# Substitutions in a helical minibinder against an eL8/eL30/eS12/Gadd45 domain

A surface that mixes charged side chains, exposed backbone and nonpolar patches poses a difficult chemical problem: a binder must cover the nonpolar parts without burying polar groups that have no partner. The target here, a ribosomal protein eL8/eL30/eS12/Gadd45 domain-containing protein from Brassicales, presented such a surface to a 74-residue minibinder. All structures and binding effects described below were predicted, and none was measured.

Target sequence: MRGVTPINPQKKIEADSNPVKESDYYEGERLTHLLDLIQRGIETSKLSNVNSLPEKIWLKKQIAIGINEVTRVLERMNPNNTSDQQQNPKQLQVVIVVADCKPRMLTKHIPNLAASRNVPVLYVRDNKRASLRLGELVKLKTALAIGIKARGNDLNLLLQQIFPRDS

Starting binder: MSLEEEEELLDELEDEVYDLFDEIQQELAQEYMENAENEEEEEEYERIFRILIRFSDIFRRAFREIRRELEELQ

Folding the sequences together gives this model.
Amino acid sequence: MRGVTPINPQKKIEADSNPVKESDYYEGERLTHLLDLIQRGIETSKLSNVNSLPEKIWLKKQIAIGINEVTRVLERMNPNNTSDQQQNPKQLQVVIVVADCKPRMLTKHIPNLAASRNVPVLYVRDNKRASLRLGELVKLKTALAIGIKARGNDLNLLLQQIFPRDS
Amino acid sequence: MSLEEEEELLDELEDEVYDLFDEIQQELAQEYMENAENEEEEEEYERIFRILIRFSDIFRRAFREIRRELEELQ
Repeated sequence: MRGVTPINPQKKIEADSNPVKESDYYEGERLTHLLDLIQRGIETSKLSNVNSLPEKIWLKKQIAIGINEVTRVLERMNPNNTSDQQQNPKQLQVVIVVADCKPRMLTKHIPNLAASRNVPVLYVRDNKRASLRLGELVKLKTALAIGIKARGNDLNLLLQQIFPRDS
Repeated sequence: MSLEEEEELLDELEDEVYDLFDEIQQELAQEYMENAENEEEEEEYERIFRILIRFSDIFRRAFREIRRELEELQ
């Protein structure tokens, strides 16, 4: 980076941090499959709700809902520092953020913040209706972002099919 | 009121504040997408969003500082 790299790793040339990477976008049938998987994981994990908590309270323990909560959770995680993770275990498995909503300034900080905490980001598009799709998933009218908390439950296991550990 | 009850009240208040900001930002984003027809109107909306984002940042910092003060009392 600071001028000592004669041939830049092709990762920068491919713009791996650039949101144009198609494999990270979900729309059409891919989006429907992703949302069905998450919904199924939520329902299966609810069967293990031994305290019978009210649904909204239980859901917030599994999912960070909204841009502000996702931002808060990410900010509280230690950036790329494994020694600090022993006291603060990984809190988010994945962040899902809408990519068809304006203005982009509402969500533009999330990809870099998540990357600095080694949290993968999925981008969802549905013809300017992606926020409605996420809202429905978490029992709201809309949501611009959600974060799946790392609880070791069935939801987390189902999502590993999409995000295997960097293998 | 115990310290545990104060922390729980703070969590509830923070949740309500974030729910409010999310709702306002999402409603305004819908209005922007439906109604802004030129660069001048887009800039007017974006100025409002910058203000809302600034408030959101301020509240998030304020809650963090209040929690730090509560920890010092324990």

The binder's first helix ran past target Arg72 and Asn68 toward the loops bearing Thr142 and Lys102. Its second helix covered target Pro103, Met105 and Leu106 and reached Glu75. Each candidate was compared with its parent sequence, the best design at that point.

## Phe21 to Lys, Gln26 to His, Phe49 to Tyr and Arg60 to Gly

Together, these substitutions were predicted to diminish binding greatly and were discarded. In the parent sequence, Gln26 hydrogen-bonded to the backbone of target Thr142 and Leu144, Phe49 covered the nonpolar patch, Arg60 paired with target Glu75, and Phe21 grazed target Asn68. The candidate could not be placed reliably on the target, and no single substitution could be blamed.

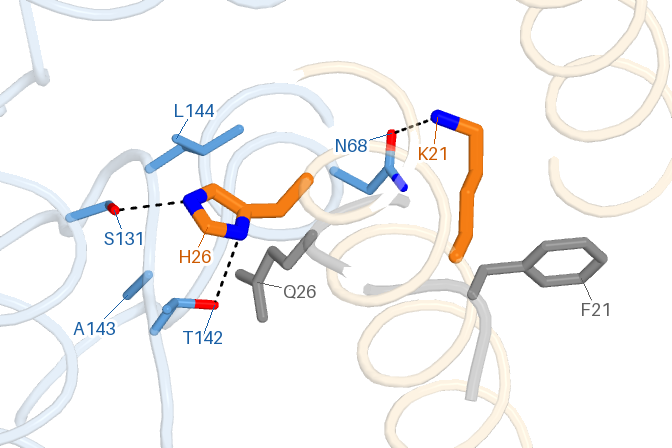
Gln26 to His and Phe21 to Lys, with old side chains gray, new ones orange, and target Asn68, Ser131 and Thr142 to Leu144 blue. Only one of the repeated predictions is pictured each time, with dashes for its possible hydrogen bonds; the description keeps to bonds found in a majority of the models.

## Ser56 to Met and Arg64 to His

This pair was predicted to boost binding and was carried forward. Ser56 had hydrogen-bonded to target Asn68, whereas the longer Met56 lay against it. Arg64 had only brushed target Glu75, and His64 made no lasting contact. Elsewhere, binder Glu14 gained a salt bridge to target Arg76, and binder Asp22 gained hydrogen bonds to the backbone of target Ile67 and Glu69. Better seating around Asn68 was a plausible cause, although neither substitution was tested alone.

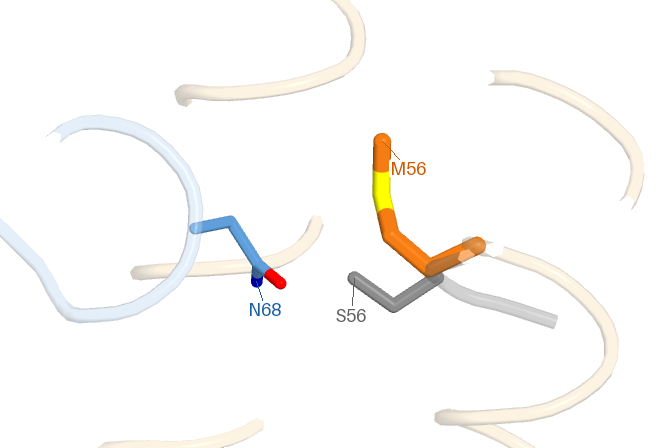
Ser56 to Met beside target Asn68.

## Glu27 to Arg

Reversing this charge was predicted to diminish binding, so Glu27 stayed. Neither side chain touched the target consistently, leaving the result unexplained by contacts.

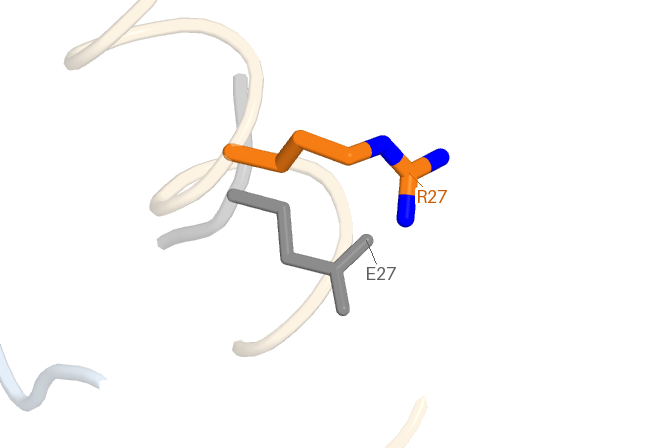
Glu27 to Arg, with no target residue close enough to draw.

## Glu14 to Gln and Tyr18 to Lys

The combination was predicted to diminish binding sharply and was dropped. Glu14 had formed salt bridges with target Arg72 and Arg76, while Tyr18 rested on target Asn68 and Arg72. No dependable bound arrangement emerged. Removing an acid and adding a base beside these arginines probably made the electrostatics unfavorable.

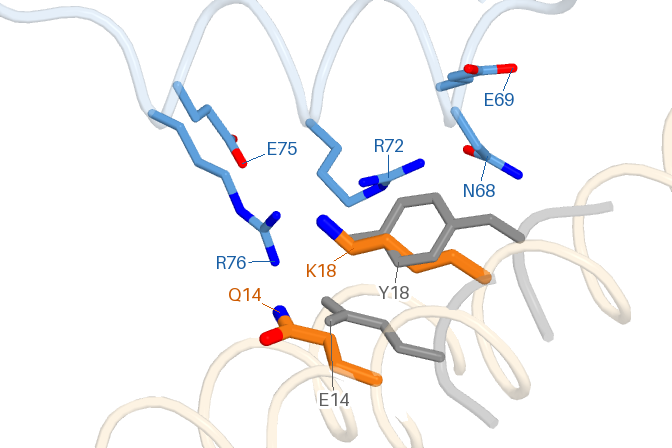
Tyr18 to Lys and Glu14 to Gln near target Asn68, Glu69, Arg72, Glu75 and Arg76.

## Met56 to Val

Valine was predicted to diminish binding, and methionine was retained. Both lay against target Asn68, so the contact partner did not explain the difference. A short, branched side chain may have filled the space less well, and valine is also generally less favorable in a helix.

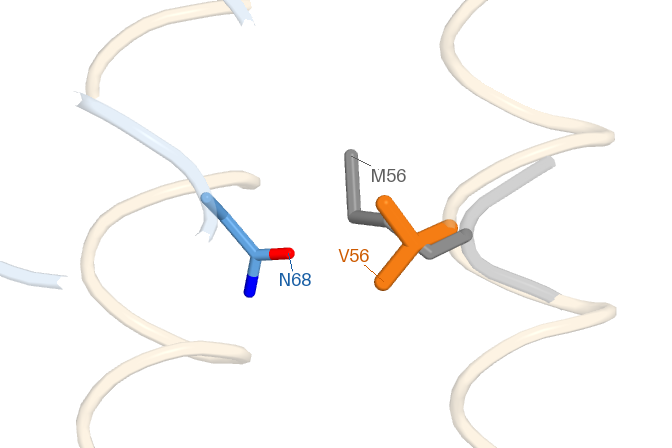
Met56 to Val beside target Asn68, with the old binder laid onto the new pose.

## Tyr18 to Phe and Phe49 to Met

These substitutions were predicted to diminish binding greatly and were not kept. Phe18 still met target Asn68 and Arg72, and Met49 still covered target Pro103, Met105 and Leu106. However, binder Asp22 lost its hydrogen bonds to the backbone of target Ile67 and Glu69, and binder Glu42 lost a salt bridge to target Lys102. Altered side-chain shapes may have shifted the binder even though their immediate neighbors stayed the same.

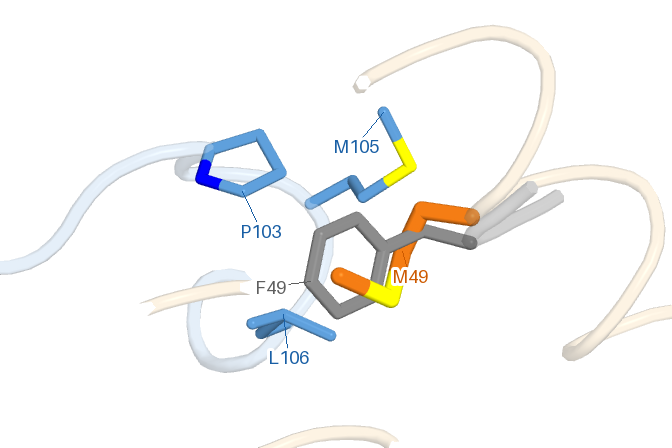
Phe49 to Met against target Pro103, Met105 and Leu106.

## Glu14 to Asp

Shortening this acid was predicted to diminish binding, leaving the parent sequence in place. Glu14 had paired with target Arg72 and Arg76, but Asp14 paired only with Arg72. Because the charge was unchanged, the extra reach of glutamate probably mattered.

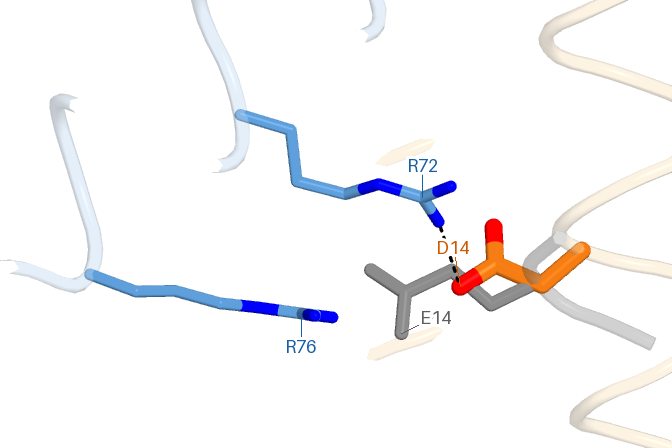
Glu14 to Asp near target Arg72 and Arg76.

## Asp22 to Asn and Gln26 to Glu

This exchange of acid and amide was predicted to diminish binding and was set aside. Asp22 had hydrogen-bonded to the backbone of target Ile67, Asn68 and Glu69. Asn22 kept the bonds to Asn68 and added one to the target Ile65 backbone, but lost the others. Glu26 stayed against target Ala143 and Leu144, bonding to the side chain of Thr142 in place of its backbone. A carboxylate accepts hydrogen bonds through both oxygens and may suit successive backbone NH groups better than Asn22 did, although Glu26 could also have contributed.

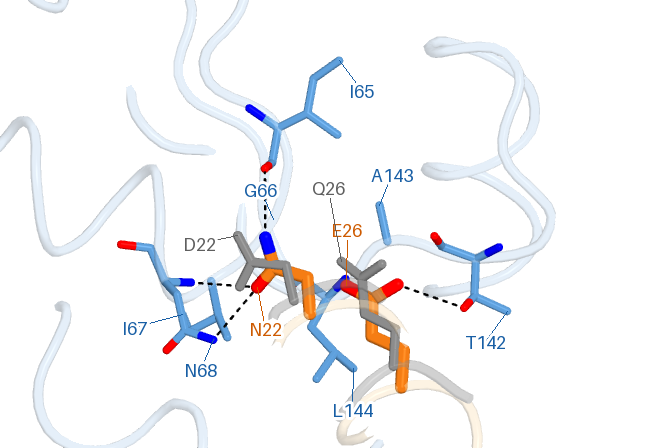
Asp22 to Asn and Gln26 to Glu beside target residues Ile65 through Asn68 and Thr142 through Leu144.

## Phe21 to Gln, Asp22 to Lys, Gln30 to Met and Ile53 to Val

This set was predicted to diminish binding severely and was discarded. Phe21 and Gln30 had made only glancing contact, whereas Asp22 engaged the target backbone around Asn68 and Ile53 leaned on target Met105 and Leu106. The changes at 22 and 53 were therefore the likelier causes, but the candidate gave no reliable complex to inspect.

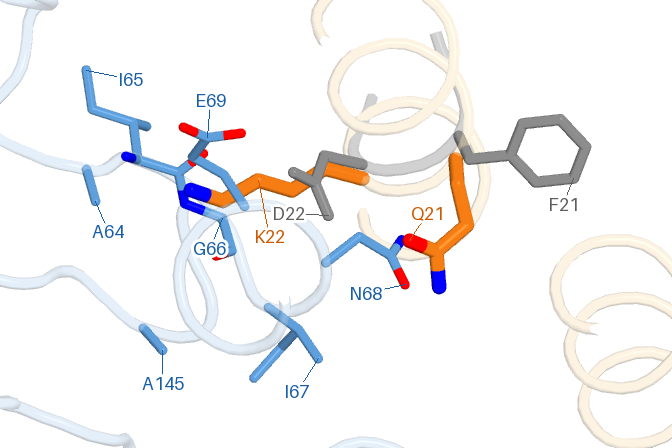
Asp22 to Lys and Phe21 to Gln near target Ala64 through Glu69 and Ala145, with the candidate laid onto the earlier design's pose.

## Asp22 to Lys

On its own, this substitution was predicted to diminish binding greatly, and Asp22 remained. Again the binder's placement was uncertain. Lysine is long and positive and cannot accept the hydrogen bonds that aspartate received from the target backbone, which probably explained the loss. This change could have sufficed to undermine the preceding candidate.

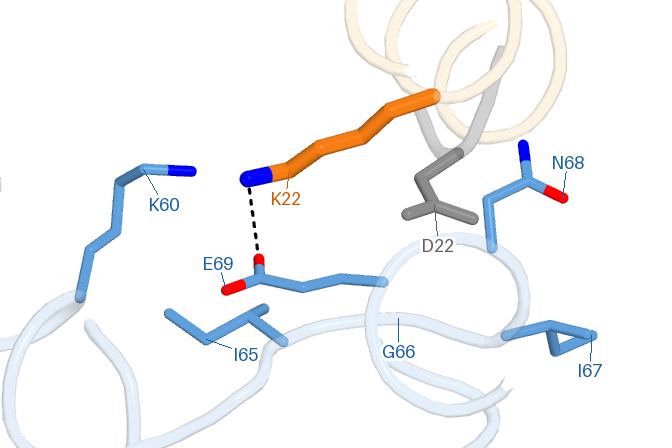
Asp22 to Lys near target Lys60 and Ile65 through Glu69.

## Tyr18 to Asp

Aspartate here was predicted to boost binding and entered the parent sequence. Tyr18 had rested on target Asn68 and Arg72; Asp18 kept the Asn68 contact and formed a salt bridge with Arg72. Binder Arg60 also settled against target Thr71 and Arg72. Charge pairing apparently helped outweigh the loss of the ring and of the bonds from binder Asp22 to target Ile67 and Glu69.

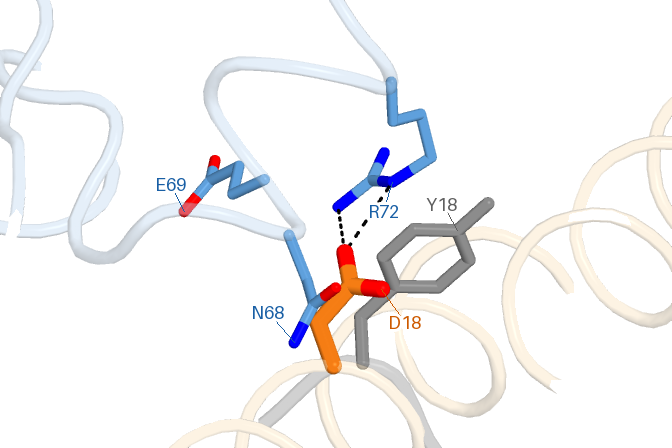
Tyr18 to Asp beside target Asn68, Glu69 and Arg72.

## Asp18 to Asn

The neutral amide was predicted to diminish binding, so Asp18 was kept. Asn18 still touched target Asn68 and hydrogen-bonded to target Glu69, but the Arg72 salt bridge disappeared, as did a backbone hydrogen bond between binder Arg60 and target Arg76. With size nearly constant, this comparison pointed to charge as the advantage of aspartate.

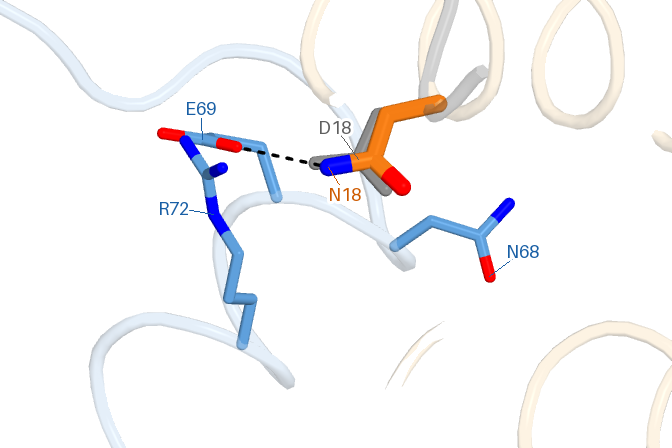
Asp18 to Asn beside target Asn68, Glu69 and Arg72.

## Tyr32 to Lys, Glu46 to Ser, Ile53 to Phe and Arg60 to Thr

Combined, these substitutions were predicted to diminish binding greatly and were dropped. Tyr32 had covered target Lys102 and Pro103, Glu46 and Ile53 had flanked target Met105, and Arg60 had paired with target Glu75. No trustworthy complex resulted, so the effects of altered packing and charge could not be separated.

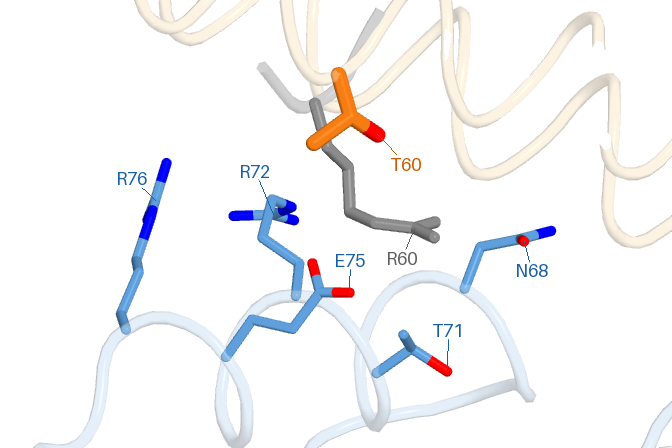
Arg60 to Thr near target Asn68, Thr71, Arg72, Glu75 and Arg76.

## Phe21 to Val, Gln26 to Asn, Glu27 to Asp and Met33 to Gln

This group was predicted to boost binding, and the candidate became the parent sequence. Gln33 kept methionine's contact with target Cys101 and also lay against target Lys128, hydrogen-bonding to its backbone. Asn26 retained a bond to the target Thr142 backbone but left Leu144. Position 21 still only grazed the target, and position 27 had no lasting contact. Binder Asp22 regained its bond to target Ile67. The added backbone bonds may have helped, but no substitution could be credited individually.

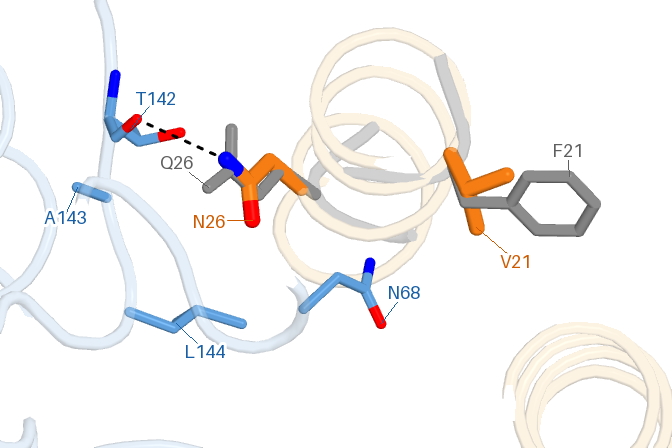
Gln26 to Asn and Phe21 to Val near target Asn68, Thr142, Ala143 and Leu144.

## Arg47 to Glu and Phe59 to Val

Predicted binding was essentially unchanged, and the parent sequence was retained. Neither position engaged the target steadily before or after. Binder Arg60 and His64 lost contacts with target Arg76 at no evident net cost.

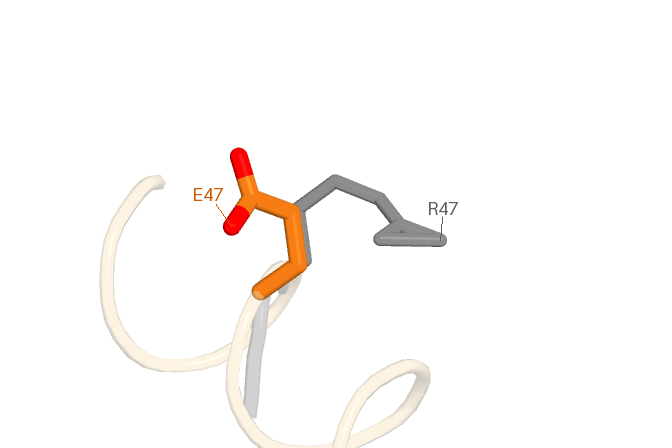
Arg47 to Glu, with no target residue close enough to draw.

## The resulting design and what the predictions favored

The best design carried Tyr18 to Asp, Phe21 to Val, Gln26 to Asn, Glu27 to Asp, Met33 to Gln, Ser56 to Met and Arg64 to His. Together these were predicted to boost binding greatly over the start, with a confidently modelled interface.

Final binder: MSLEEEEELLDELEDEVDDLVDEIQNDLAQEYQENAENEEEEEEYERIFRILIRFMDIFRRAFHEIRRELEELQ

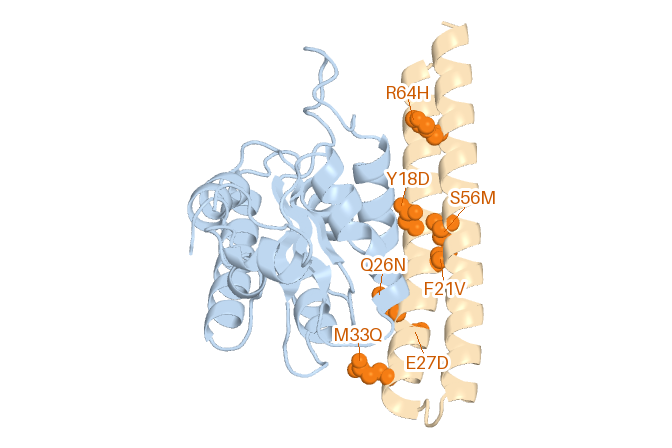
The whole final complex, with the target pale blue, the binder pale orange, and side chains that differ from the start as orange spheres.

On the binder's first helix, the predictions favored acids matched to their partners: Glu14 long enough to reach target Arg76, Asp18 paired with target Arg72, and Asp22 accepting hydrogen bonds from the target backbone around Asn68. Amides at 26 and 33, bonded to the backbone of target Thr142 and Lys128, were favored as part of a group.

On the second helix, they favored methionine over valine at 56, against target Asn68. Binder Phe49 and Ile53, with Tyr32 from the first helix, supplied nonpolar cover for the target's Pro103, Met105 and Leu106 patch, while binder Arg60 supplied a long base for target Glu75. These positions were changed only in combinations, all unfavorable.

The predictions argued against lysine at 22, a shorter acid at 14, neutralizing Asp18, and arginine at 27, as well as against making positions 14 and 18 jointly more positive beside the target's arginines.